# Nanobody design against an Elusimicrobiota acylphosphatase

The target was an acylphosphatase from an unclassified member of the Elusimicrobiota, and the sequence used may be one domain of a larger protein. The site is chemically mixed. A helix offers greasy aromatic side chains close to positively charged and amide-bearing ones, and beside it runs a glycine-rich loop with little side chain to hold. A binder has to bury nonpolar surface here and still satisfy the polar groups in between. The binder was a nanobody, which reaches its target mainly through three loops, CDR1 to CDR3.

All structures and binding outcomes below were computed from structural models; nothing was measured in the laboratory.

Target: MRMHMLIKGKVQGVGYRFFTVQAANKMGLKGWVQNLPDGDVEAEVQGTEELISSFVNHLKKGHAWARVDSMQTEPLPEKSGESDFEIRG

Starting nanobody: QVQLVESGGGLVQAGGSLRLSCAASGRTSSILIMGWFRQAPGKEREFVAVVLVSSGDADYAHSVKGRFTISRDNAKNTVYLQMNSLKPEDTAVYYCAVYLVRSTGFDFDYWGQGTQVTVSS

Here is the predicted structure of the unmutated complex.
């Protein structure tokens, strides 16, 4: 299963992308995360439905210096050939 | 078991510069992220900067972007925070922190003792 994510809130300039990579690594998920010019964070994540659900819930909580106001998710076709979860920009 | 030792704090006038250092020792091969946080009196600890050890990619708090630079000396397991154009609102205790590759929590795994930075007007 693959999922597109658009994350809004106080999510840039607070280490959120690194938090996202951290969570993905712990769960063995593939994909990427990036900052968007408008202050949002965008990601794609691939793994089992159960692991993606845990990942999404984890990211919604945020952390002490980040605030997630909303998260939009949309299913995508799976990709092959990804070996890890990376920061794209 | 990672030990972190910060240095470089002190008193500086507004507009001045300081360079903080954080030396990591112990089981340092498992470090994924190194970073700096700060806590001013009466405020919660806040994010300042992080660097991903593998790529050197960095991220900064908006309040410090363009003024502070995080860097790492891979050979010495040391992270630096170059602080330029300092303002009174940068006054805080600055903490170094590391997050391990295999950590199971959300928070950084090890923290330094902190170093005081005081910026006078």
């Amino acid at each position: 299963m693959r999922m597109h994510m658009l994350i809004k809130g106080k999510v840039q300039g607070v280490g959120y992308r690194f938090f996202t990579v951290q969570a993905a690594n712990k769960m063995g998920l593939k994909g990427w995360v990036q900052n968007l010019p408008d202050g949002d964070v965008e990601a794609e994540v691939q793994g089992t439905e159960e692991l993606i659900s845990s990942f999404v819930n984890h990211l919604k909580k945020g952390h002490a210096w980040a605030r997630v106001d909303s998260m939009q998710t949309e299913p995508l076709p799976e990709k092959s050939g990804e070996s890890d979860f990376e920061i794209r920009g | 078991q990672v030990q972190l030792v910060e240095s470089g704090g002190g008193l500086v006038q507004a507009g001045g510069s300081l360079r903080l250092s954080c030396a990591a020792s112990g089981r340092t091969s498992s470090i994924l992220i190194m970073g700096w946080f700060r806590q001013a009196p009466g405020k919660e600890r806040e994010f300042v900067a992080v660097v991903l050890v593998s790529s050197g990619d960095a991220d900064y708090a908006h309040s410090v972007k363009g003024r502070f630079t995080i860097s790492r000396d891979n050979a010495k397991n040391t992270v630096y925070l170059q602080m330029n154009s300092l303002k009174p609102e940068d006054t805080a205790v600055y903490y170094c922190a590391v997050y391990l590759v295999r950590s199971t929590g959300f928070d950084f795994d090890y923290w330094g003792q902190g170093t005081q930075v005081t910026v006078s007007s």

Residues are numbered sequentially along each chain, so nanobody numbers may differ from antibody schemes. On the target, Phe18, Gln22 and Lys26 lie on the helix, Gly13 to Gly15 form the glycine-rich loop, and Trp65 sits in another loop. The starting design was the first template, and modelling gave it no dependable placement on the target.

1. The first candidate carried D59V in CDR2 with Y99S and G105D in CDR3. Together these substitutions appeared, by prediction, to impair binding to the target, so the starting design remained the template. Neither version had a trustworthy pose, so the contacts cannot explain the result. In chemical terms, D59V removed a negative charge, Y99S an aromatic ring, and G105D added a negative charge.

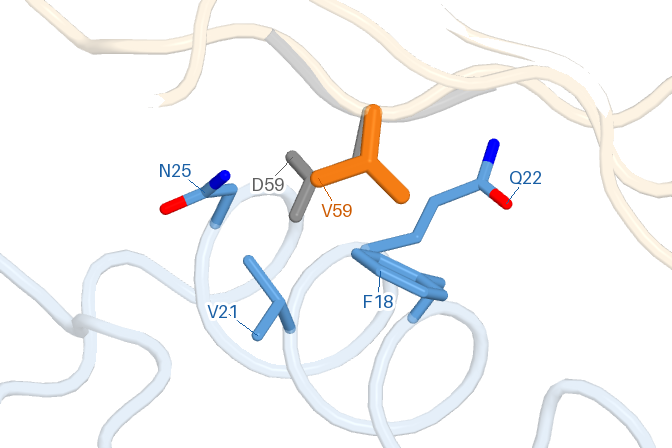
Close-up of D59V, with the old side chain in gray, the new one in orange and target residues Phe18, Val21, Gln22 and Asn25 in blue. Dashes in these pictures mark polar contacts in a single prediction; a bond that most other predictions lack is treated as absent in the text.

2. Three changes were made to the binder: D59G in CDR2, and Y99G and F106S in CDR3. The predicted outcome for binding was a decline, and the starting design stayed as the template. Again there was no reliable pose to compare. The substitutions stripped away a charge and two aromatic rings, but which loss mattered could not be told.

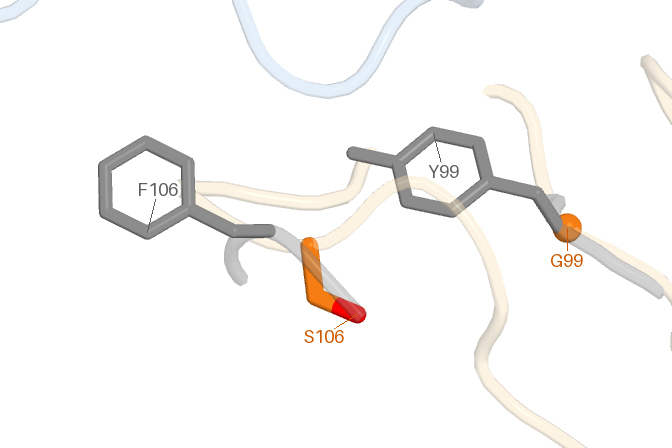
Close-up of F106S and Y99G, with no target residue near enough to be drawn.

3. The next candidate combined V50Q and D59E in CDR2 with G105H in CDR3. For binding to the target, the set was predicted to be detrimental, and the template was unchanged. D59E kept the negative charge on a longer side chain, while V50Q swapped a nonpolar group for a polar one. Without a dependable pose, no single substitution could be blamed.

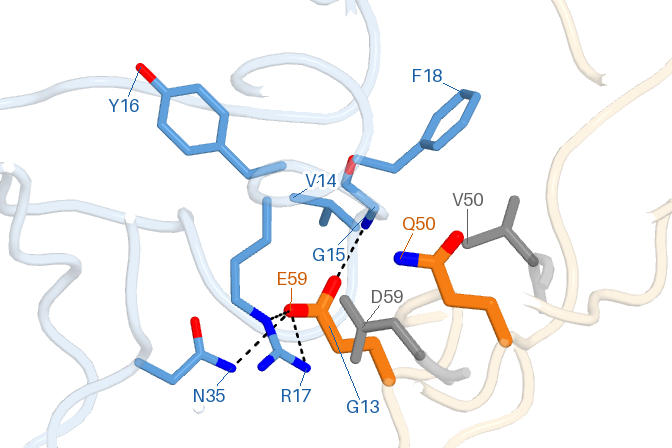
Close-up of D59E and V50Q near target residues Gly13 to Phe18 and Asn35.

4. This candidate changed three CDR3 positions: S103D, T104W and D107W. Its predicted affinity for the target was higher than the template's, and it became the new template. It also had a confident pose. Trp107 lay against the target's Gly15, Phe18, Phe19, Gln22 and Trp65, and Trp104 against Lys26 and Met27. Asp103 hydrogen-bonded to Lys26 through its backbone, so its side chain earns no clear credit. A likely reason for the gain is that large aromatic groups suited this largely nonpolar surface better than Thr and Asp did, though the three substitutions were not separated.

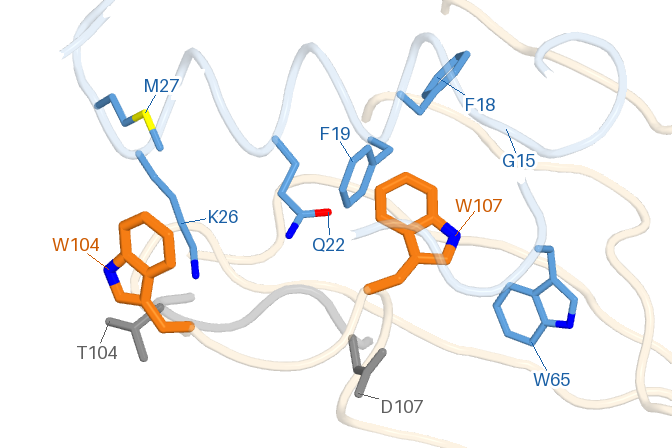
Close-up of D107W and T104W beside target residues Gly15, Phe18, Phe19, Gln22, Lys26, Met27 and Trp65.

5. V50I and A58V in CDR2 were joined by G105R in CDR3. Benchmarked against the template, this candidate was predicted to rank lower for binding, and the template was kept. Ile50 held the same contact with the target's Phe18 as Val50 had, and Val58 still grazed Phe18 but no longer Arg17. Arg105 shifted from the edge of Lys26 to light contact with His58 and Gly62. Elsewhere, the binder's Ile33 lost Phe18 and its Tyr99 lost Lys26, while Asp57 gained Phe18 and Trp107 gained a hydrogen bond to His63. With gains and losses mixed, the contacts did not settle the cause.

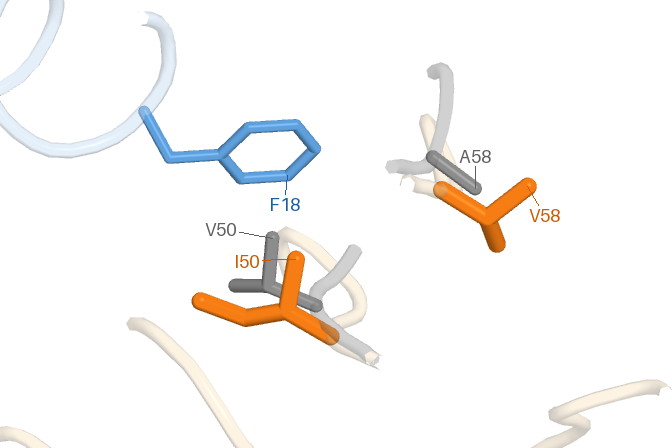
Close-up of V50I and A58V beside target residue Phe18.

6. V50I was tried again, this time with V101R in CDR3. The pair appeared, by prediction, to impair binding to the target, and the template stood. In the template, Val50 rested on the target's Phe18 and Val101 lightly met Lys26; the candidate had no dependable pose. One plausible reason is that V101R brought a positive charge towards the positively charged Lys26, but the pair was not split.

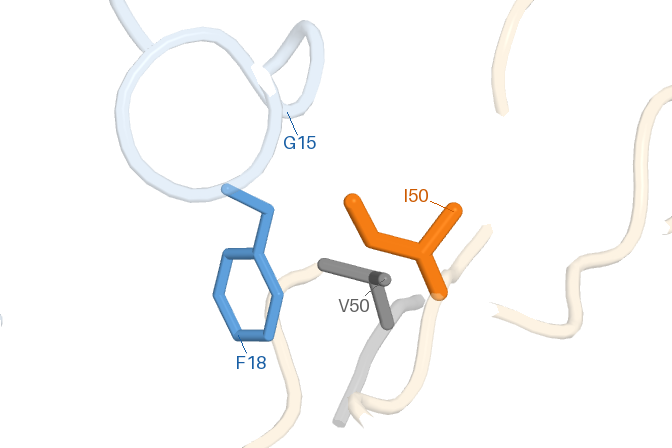
Close-up of V50I near target residues Gly15 and Phe18.

7. One substitution was made in each loop: L32M in CDR1, D59R in CDR2 and Y99H in CDR3. The predicted outcome for binding was a steep decline, so the template did not change. In the template, Asp59 formed a salt bridge with the target's Arg17 and lay against Phe18, Leu32 covered Gln22, and Tyr99 both hydrogen-bonded to and covered Gln22 and Lys26. The candidate kept no confident pose. D59R set a positive charge opposite Arg17, which probably contributed, although the other two changes may have too.

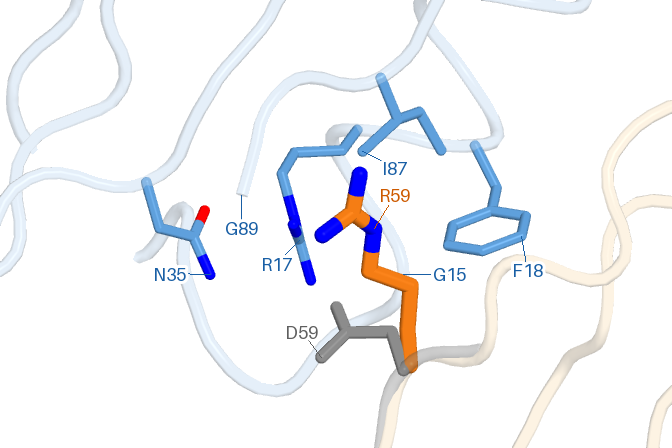
Close-up of D59R, laid onto the earlier design's pose, with target residues Gly15, Arg17, Phe18, Asn35, Ile87 and Gly89.

8. Two CDR2 positions were altered, with L52F enlarging one side chain and A58G trimming another. For binding to the target, the pair was predicted to be strongly detrimental, and the template was retained. Leu52 had rested on the target's Phe18, and Ala58 had made slight contact with Arg17 and Phe18; neither contact survived in a reliable pose. The larger Phe52 ring may have been too bulky for Leu52's place, but A58G could also have played a part.

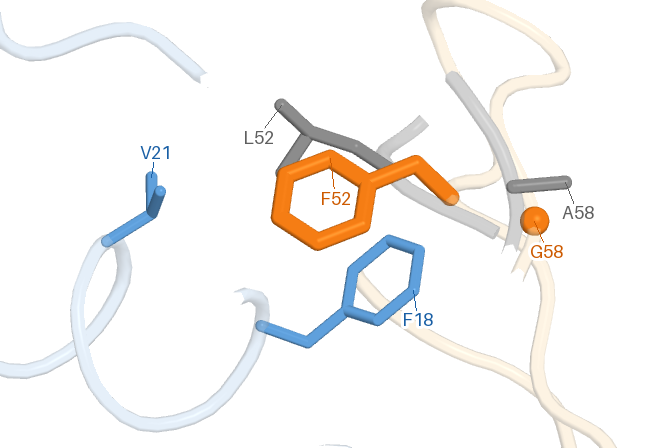
Close-up of L52F and A58G near target residues Phe18 and Val21.

9. This candidate carried L52R and D59E in CDR2 and Y99K in CDR3. Its predicted affinity for the target was far lower than the template's, which was carried forward unchanged. The pose was lost, and with it Leu52's contact with the target's Phe18, Asp59's salt bridge with Arg17 and Tyr99's contacts with Gln22 and Lys26. L52R and Y99K both added positive charge to a site that already held Arg17 and Lys26, a likely handicap. D59E preserved the charge, so its own effect stayed unclear.

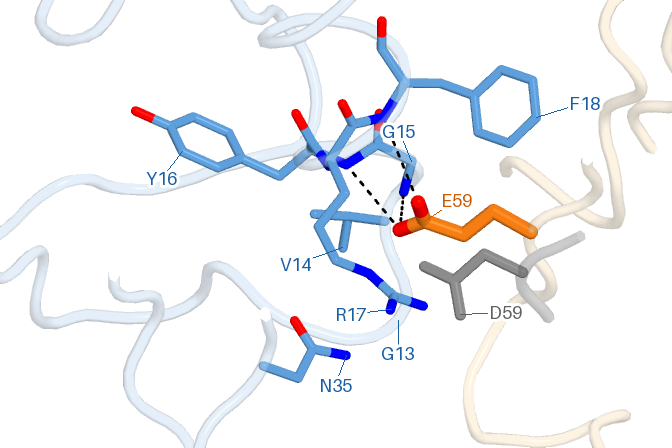
Close-up of D59E near target residues Gly13 to Phe18 and Asn35.

10. V50I and A58V returned, now with Y99S in CDR3. Benchmarked against the template, this candidate was predicted to rank higher for binding, and it became the new template. Ser99 kept a hydrogen bond to the target's Gln22 but gave up Tyr99's contacts with Lys26. Ile50 stayed on Phe18, Val58 grazed it, and the binder's Asp57 now reached it as well. Candidate 5 shared V50I and A58V but had G105R in place of Y99S, so the pairing mattered. The contacts alone do not show why a smaller side chain at 99 went with a better prediction.

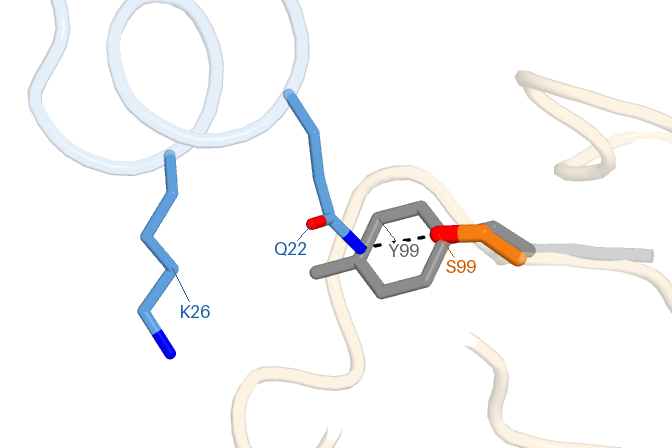
Close-up of Y99S beside target residues Gln22 and Lys26.

11. D59Y in CDR2 was paired with S99A in CDR3. Together they appeared, by prediction, to impair binding to the target severely, and the template was kept. Asp59 had been bridged to the target's Arg17, and Ser99 hydrogen-bonded to Gln22. Neither new side chain could replace what was lost, since Tyr carries no negative charge and Ala has no hydroxyl. That probably explains the missing pose, though not how the blame divides.

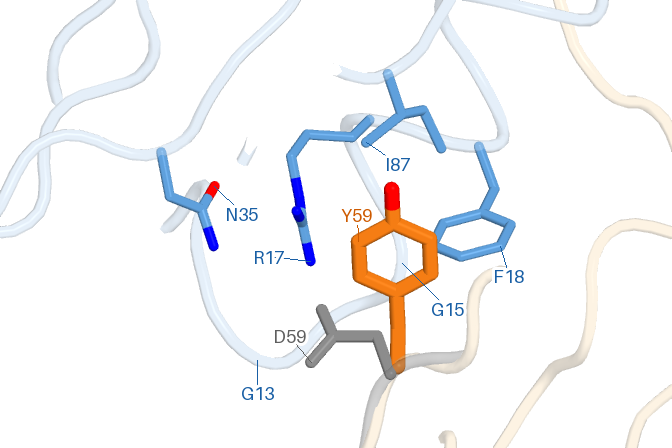
Close-up of D59Y, laid onto the earlier design's pose, with target residues Gly13, Gly15, Arg17, Phe18, Asn35 and Ile87.

12. The binder was changed at L32E in CDR1 and at I50A and D59M in CDR2. The predicted outcome for binding was a large decline, leaving the template in place. Three template contacts were at stake: Leu32 with the target's Gln22, Ile50 with Phe18, and Asp59 with Arg17 and Phe18. No confident pose remained. D59M removed the charge that had paired with Arg17, and I50A cut back nonpolar surface, so either could have contributed.

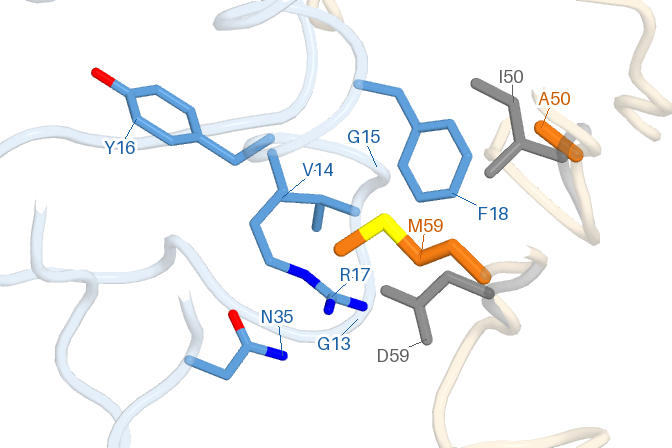
Close-up of D59M and I50A, laid onto the earlier design's pose, with target residues Gly13 to Phe18 and Asn35.

13. L32D in CDR1 was combined with G56H and D57P in CDR2. For binding to the target, the combination was predicted to be detrimental, and the template remained. Pro57 kept the contact with the target's Phe18 and added Ile87, while position 56 had no steady contact before or after. Asp32, however, only brushed Gln22, where Leu32 had lain firmly against it. Putting a charge in place of a nonpolar side chain at 32 is therefore the likelier cause, though not a proven one.

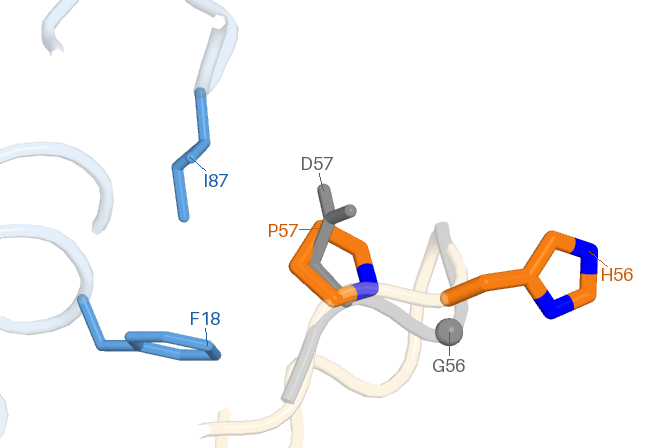
Close-up of D57P and G56H near target residues Phe18 and Ile87.

14. This candidate joined I33F in CDR1, V53M in CDR2 and G105R in CDR3. Its predicted affinity for the target was higher than the template's, and it took over as the template. Phe33 kept Ile33's contact with the target's Phe18 and extended to Gln22. Met53 made no steady contact, Arg105 lightly touched Lys26, and the binder's Leu52 lost Val21. The broader aromatic surface at 33 offers a reasonable explanation, but the three substitutions were not tested apart.

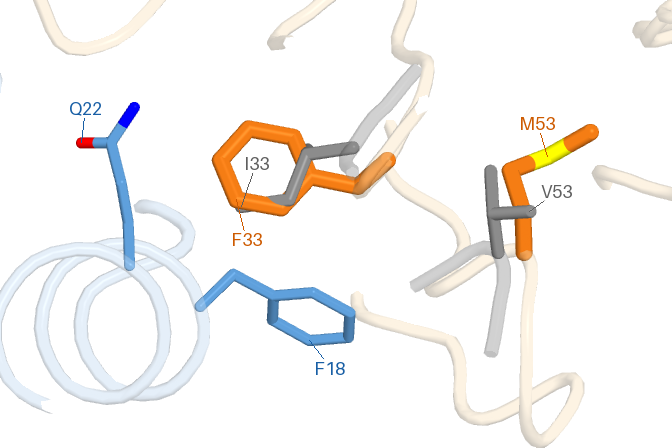
Close-up of I33F and V53M near target residues Phe18 and Gln22.

15. Three neighbouring CDR3 positions were altered: L100P, F106W and W107G. Benchmarked against the template, the candidate was predicted to rank far lower for binding, and the template was kept. Trp107 had covered the target's Gly15, Phe19, His63 and Trp65, whereas Gly107 only brushed Gln22. The backbone hydrogen bonds from 106 and 107 to Gln22 also vanished. Trp104 gained Met27, but the binder's His62 lost Gln12. Removing the large Trp107 side chain probably cost much of the buried surface, with the other two changes as possible accomplices.

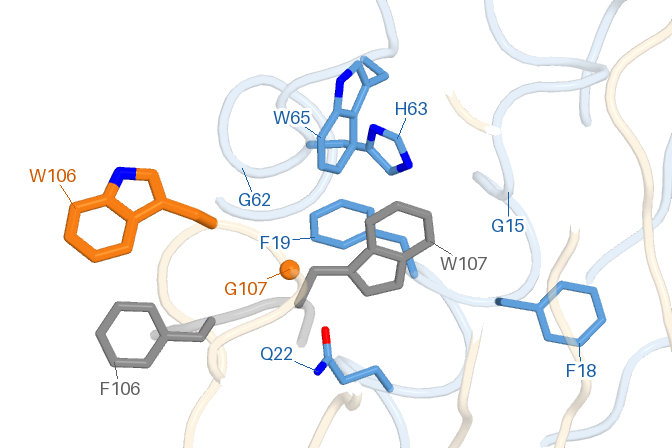
Close-up of W107G and F106W with target residues Gly15, Phe18, Phe19, Gln22, Gly62, His63 and Trp65.

16. Two adjacent CDR3 aromatics became histidine, F106H and W107H. The pair appeared, by prediction, to impair binding to the target badly, so the template was unchanged. His107 still lay against the target's Phe19, His63 and Trp65 but lost Gly15, and both positions lost their backbone hydrogen bonds to Gln22. The binder's Phe108 gained Trp65 without rescuing the prediction. Histidine is smaller and more polar than tryptophan, which may have made it a poorer cover for this surface.

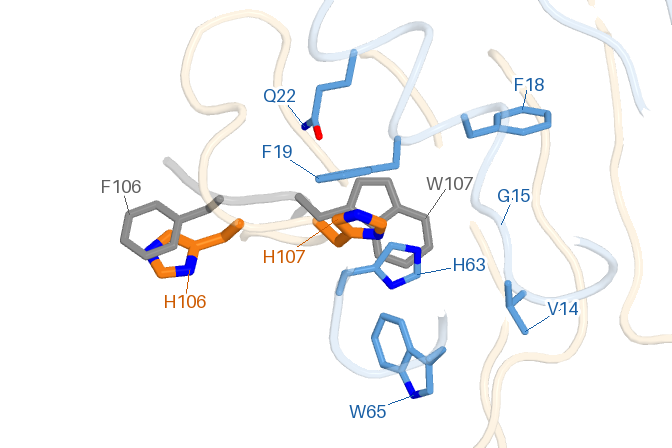
Close-up of W107H and F106H with target residues Val14, Gly15, Phe18, Phe19, Gln22, His63 and Trp65.

17. Three CDR3 changes were made to the binder: S99Y, L100D and D103T. The predicted outcome for binding was a pronounced decline, and the template stayed. Tyr99 regained its contacts with the target's Gln22 and Lys26, and Thr103 kept the backbone hydrogen bond to Lys26. But Asp100 made no steady contact, Trp104 lost Lys26 and His58, and Trp107 lost its backbone bond to Gln22 while gaining Phe18. More contact at 99 evidently did not offset the disturbance elsewhere, whose source among the three remained open.

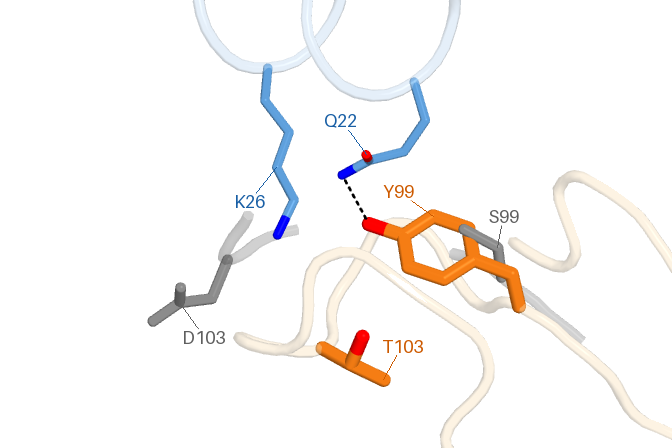
Close-up of S99Y and D103T beside target residues Gln22 and Lys26.

18. D57P in CDR2 was combined with W104I in CDR3. For binding to the target, the pair was predicted to be strongly beneficial, and it was adopted as the template. Pro57 lay firmly against the target's Ile87, where Asp57 had only skimmed Phe18 and Ile87. Ile104 kept Lys26 and His58 and added Gln22 and Ala23. The binder's Val58 gained a backbone hydrogen bond to Arg17 and its Val101 gained Asn25, while Trp111 lost Trp65. Two compact nonpolar side chains seemed to fit their surroundings better than a charged one and a bulky one, although their shares cannot be separated.

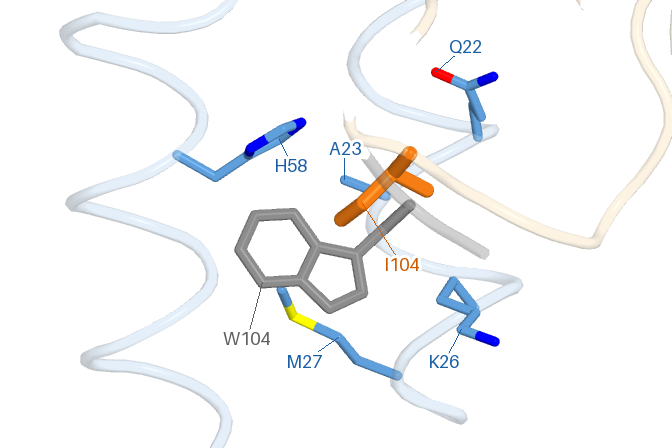
Close-up of W104I with target residues Gln22, Ala23, Lys26, Met27 and His58.

This last candidate was the best design overall, predicted to bind far better than the starting nanobody and modelled with a confident interface.

Final design: QVQLVESGGGLVQAGGSLRLSCAASGRTSSILFMGWFRQAPGKEREFVAIVLMSSGPVDYAHSVKGRFTISRDNAKNTVYLQMNSLKPEDTAVYYCAVSLVRDIRFWFDYWGQGTQVTVSS

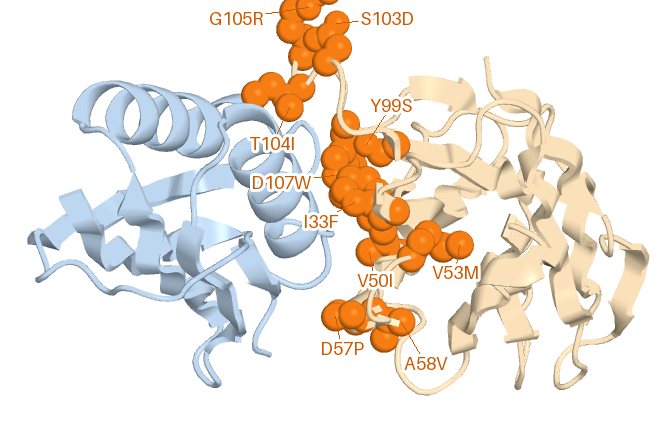
The whole final complex, with the target in pale blue, the binder in pale orange and the side chains that differ from the start as orange spheres.

## What this target wants from a binder

The predictions favor a negative charge anchored at 59. In the final model, Asp59 bridges to the target's Arg17, and its side chain also hydrogen-bonds to the backbone of Gly15. Every replacement tried there, including Glu, came in a candidate that ranked lower, though always with other changes.

Around that anchor, they favor nonpolar side chains facing the helix: Leu at 32 and 52, Ile at 50 and Phe at 33. Acids at 32, and Phe or Arg at 52, appeared only in losing combinations. Ile50 featured in both losing and winning ones, so it depends on its partners. Pro57 also had a mixed record, but it met Ile87 each time.

In CDR3, a large aromatic at 107 is favored to cover Gly15, Phe19, His63 and Trp65; Gly and His there went with large predicted losses. Position 104 accepted Trp, but the best design carried the more compact Ile. At 99, a small hydroxyl-bearing Ser that reaches Gln22 looks suitable in this context, even though Ser also appeared in a losing set on the starting design.

The things to avoid are extra positive charge near Arg17 and Lys26 and polar swaps at buried nonpolar positions. The charge rule has an exception: Arg105 appeared in both a losing and a winning set. Since almost every lesson comes from combined substitutions, single changes at 59, 99, 104 and 107 would be the most informative to test next.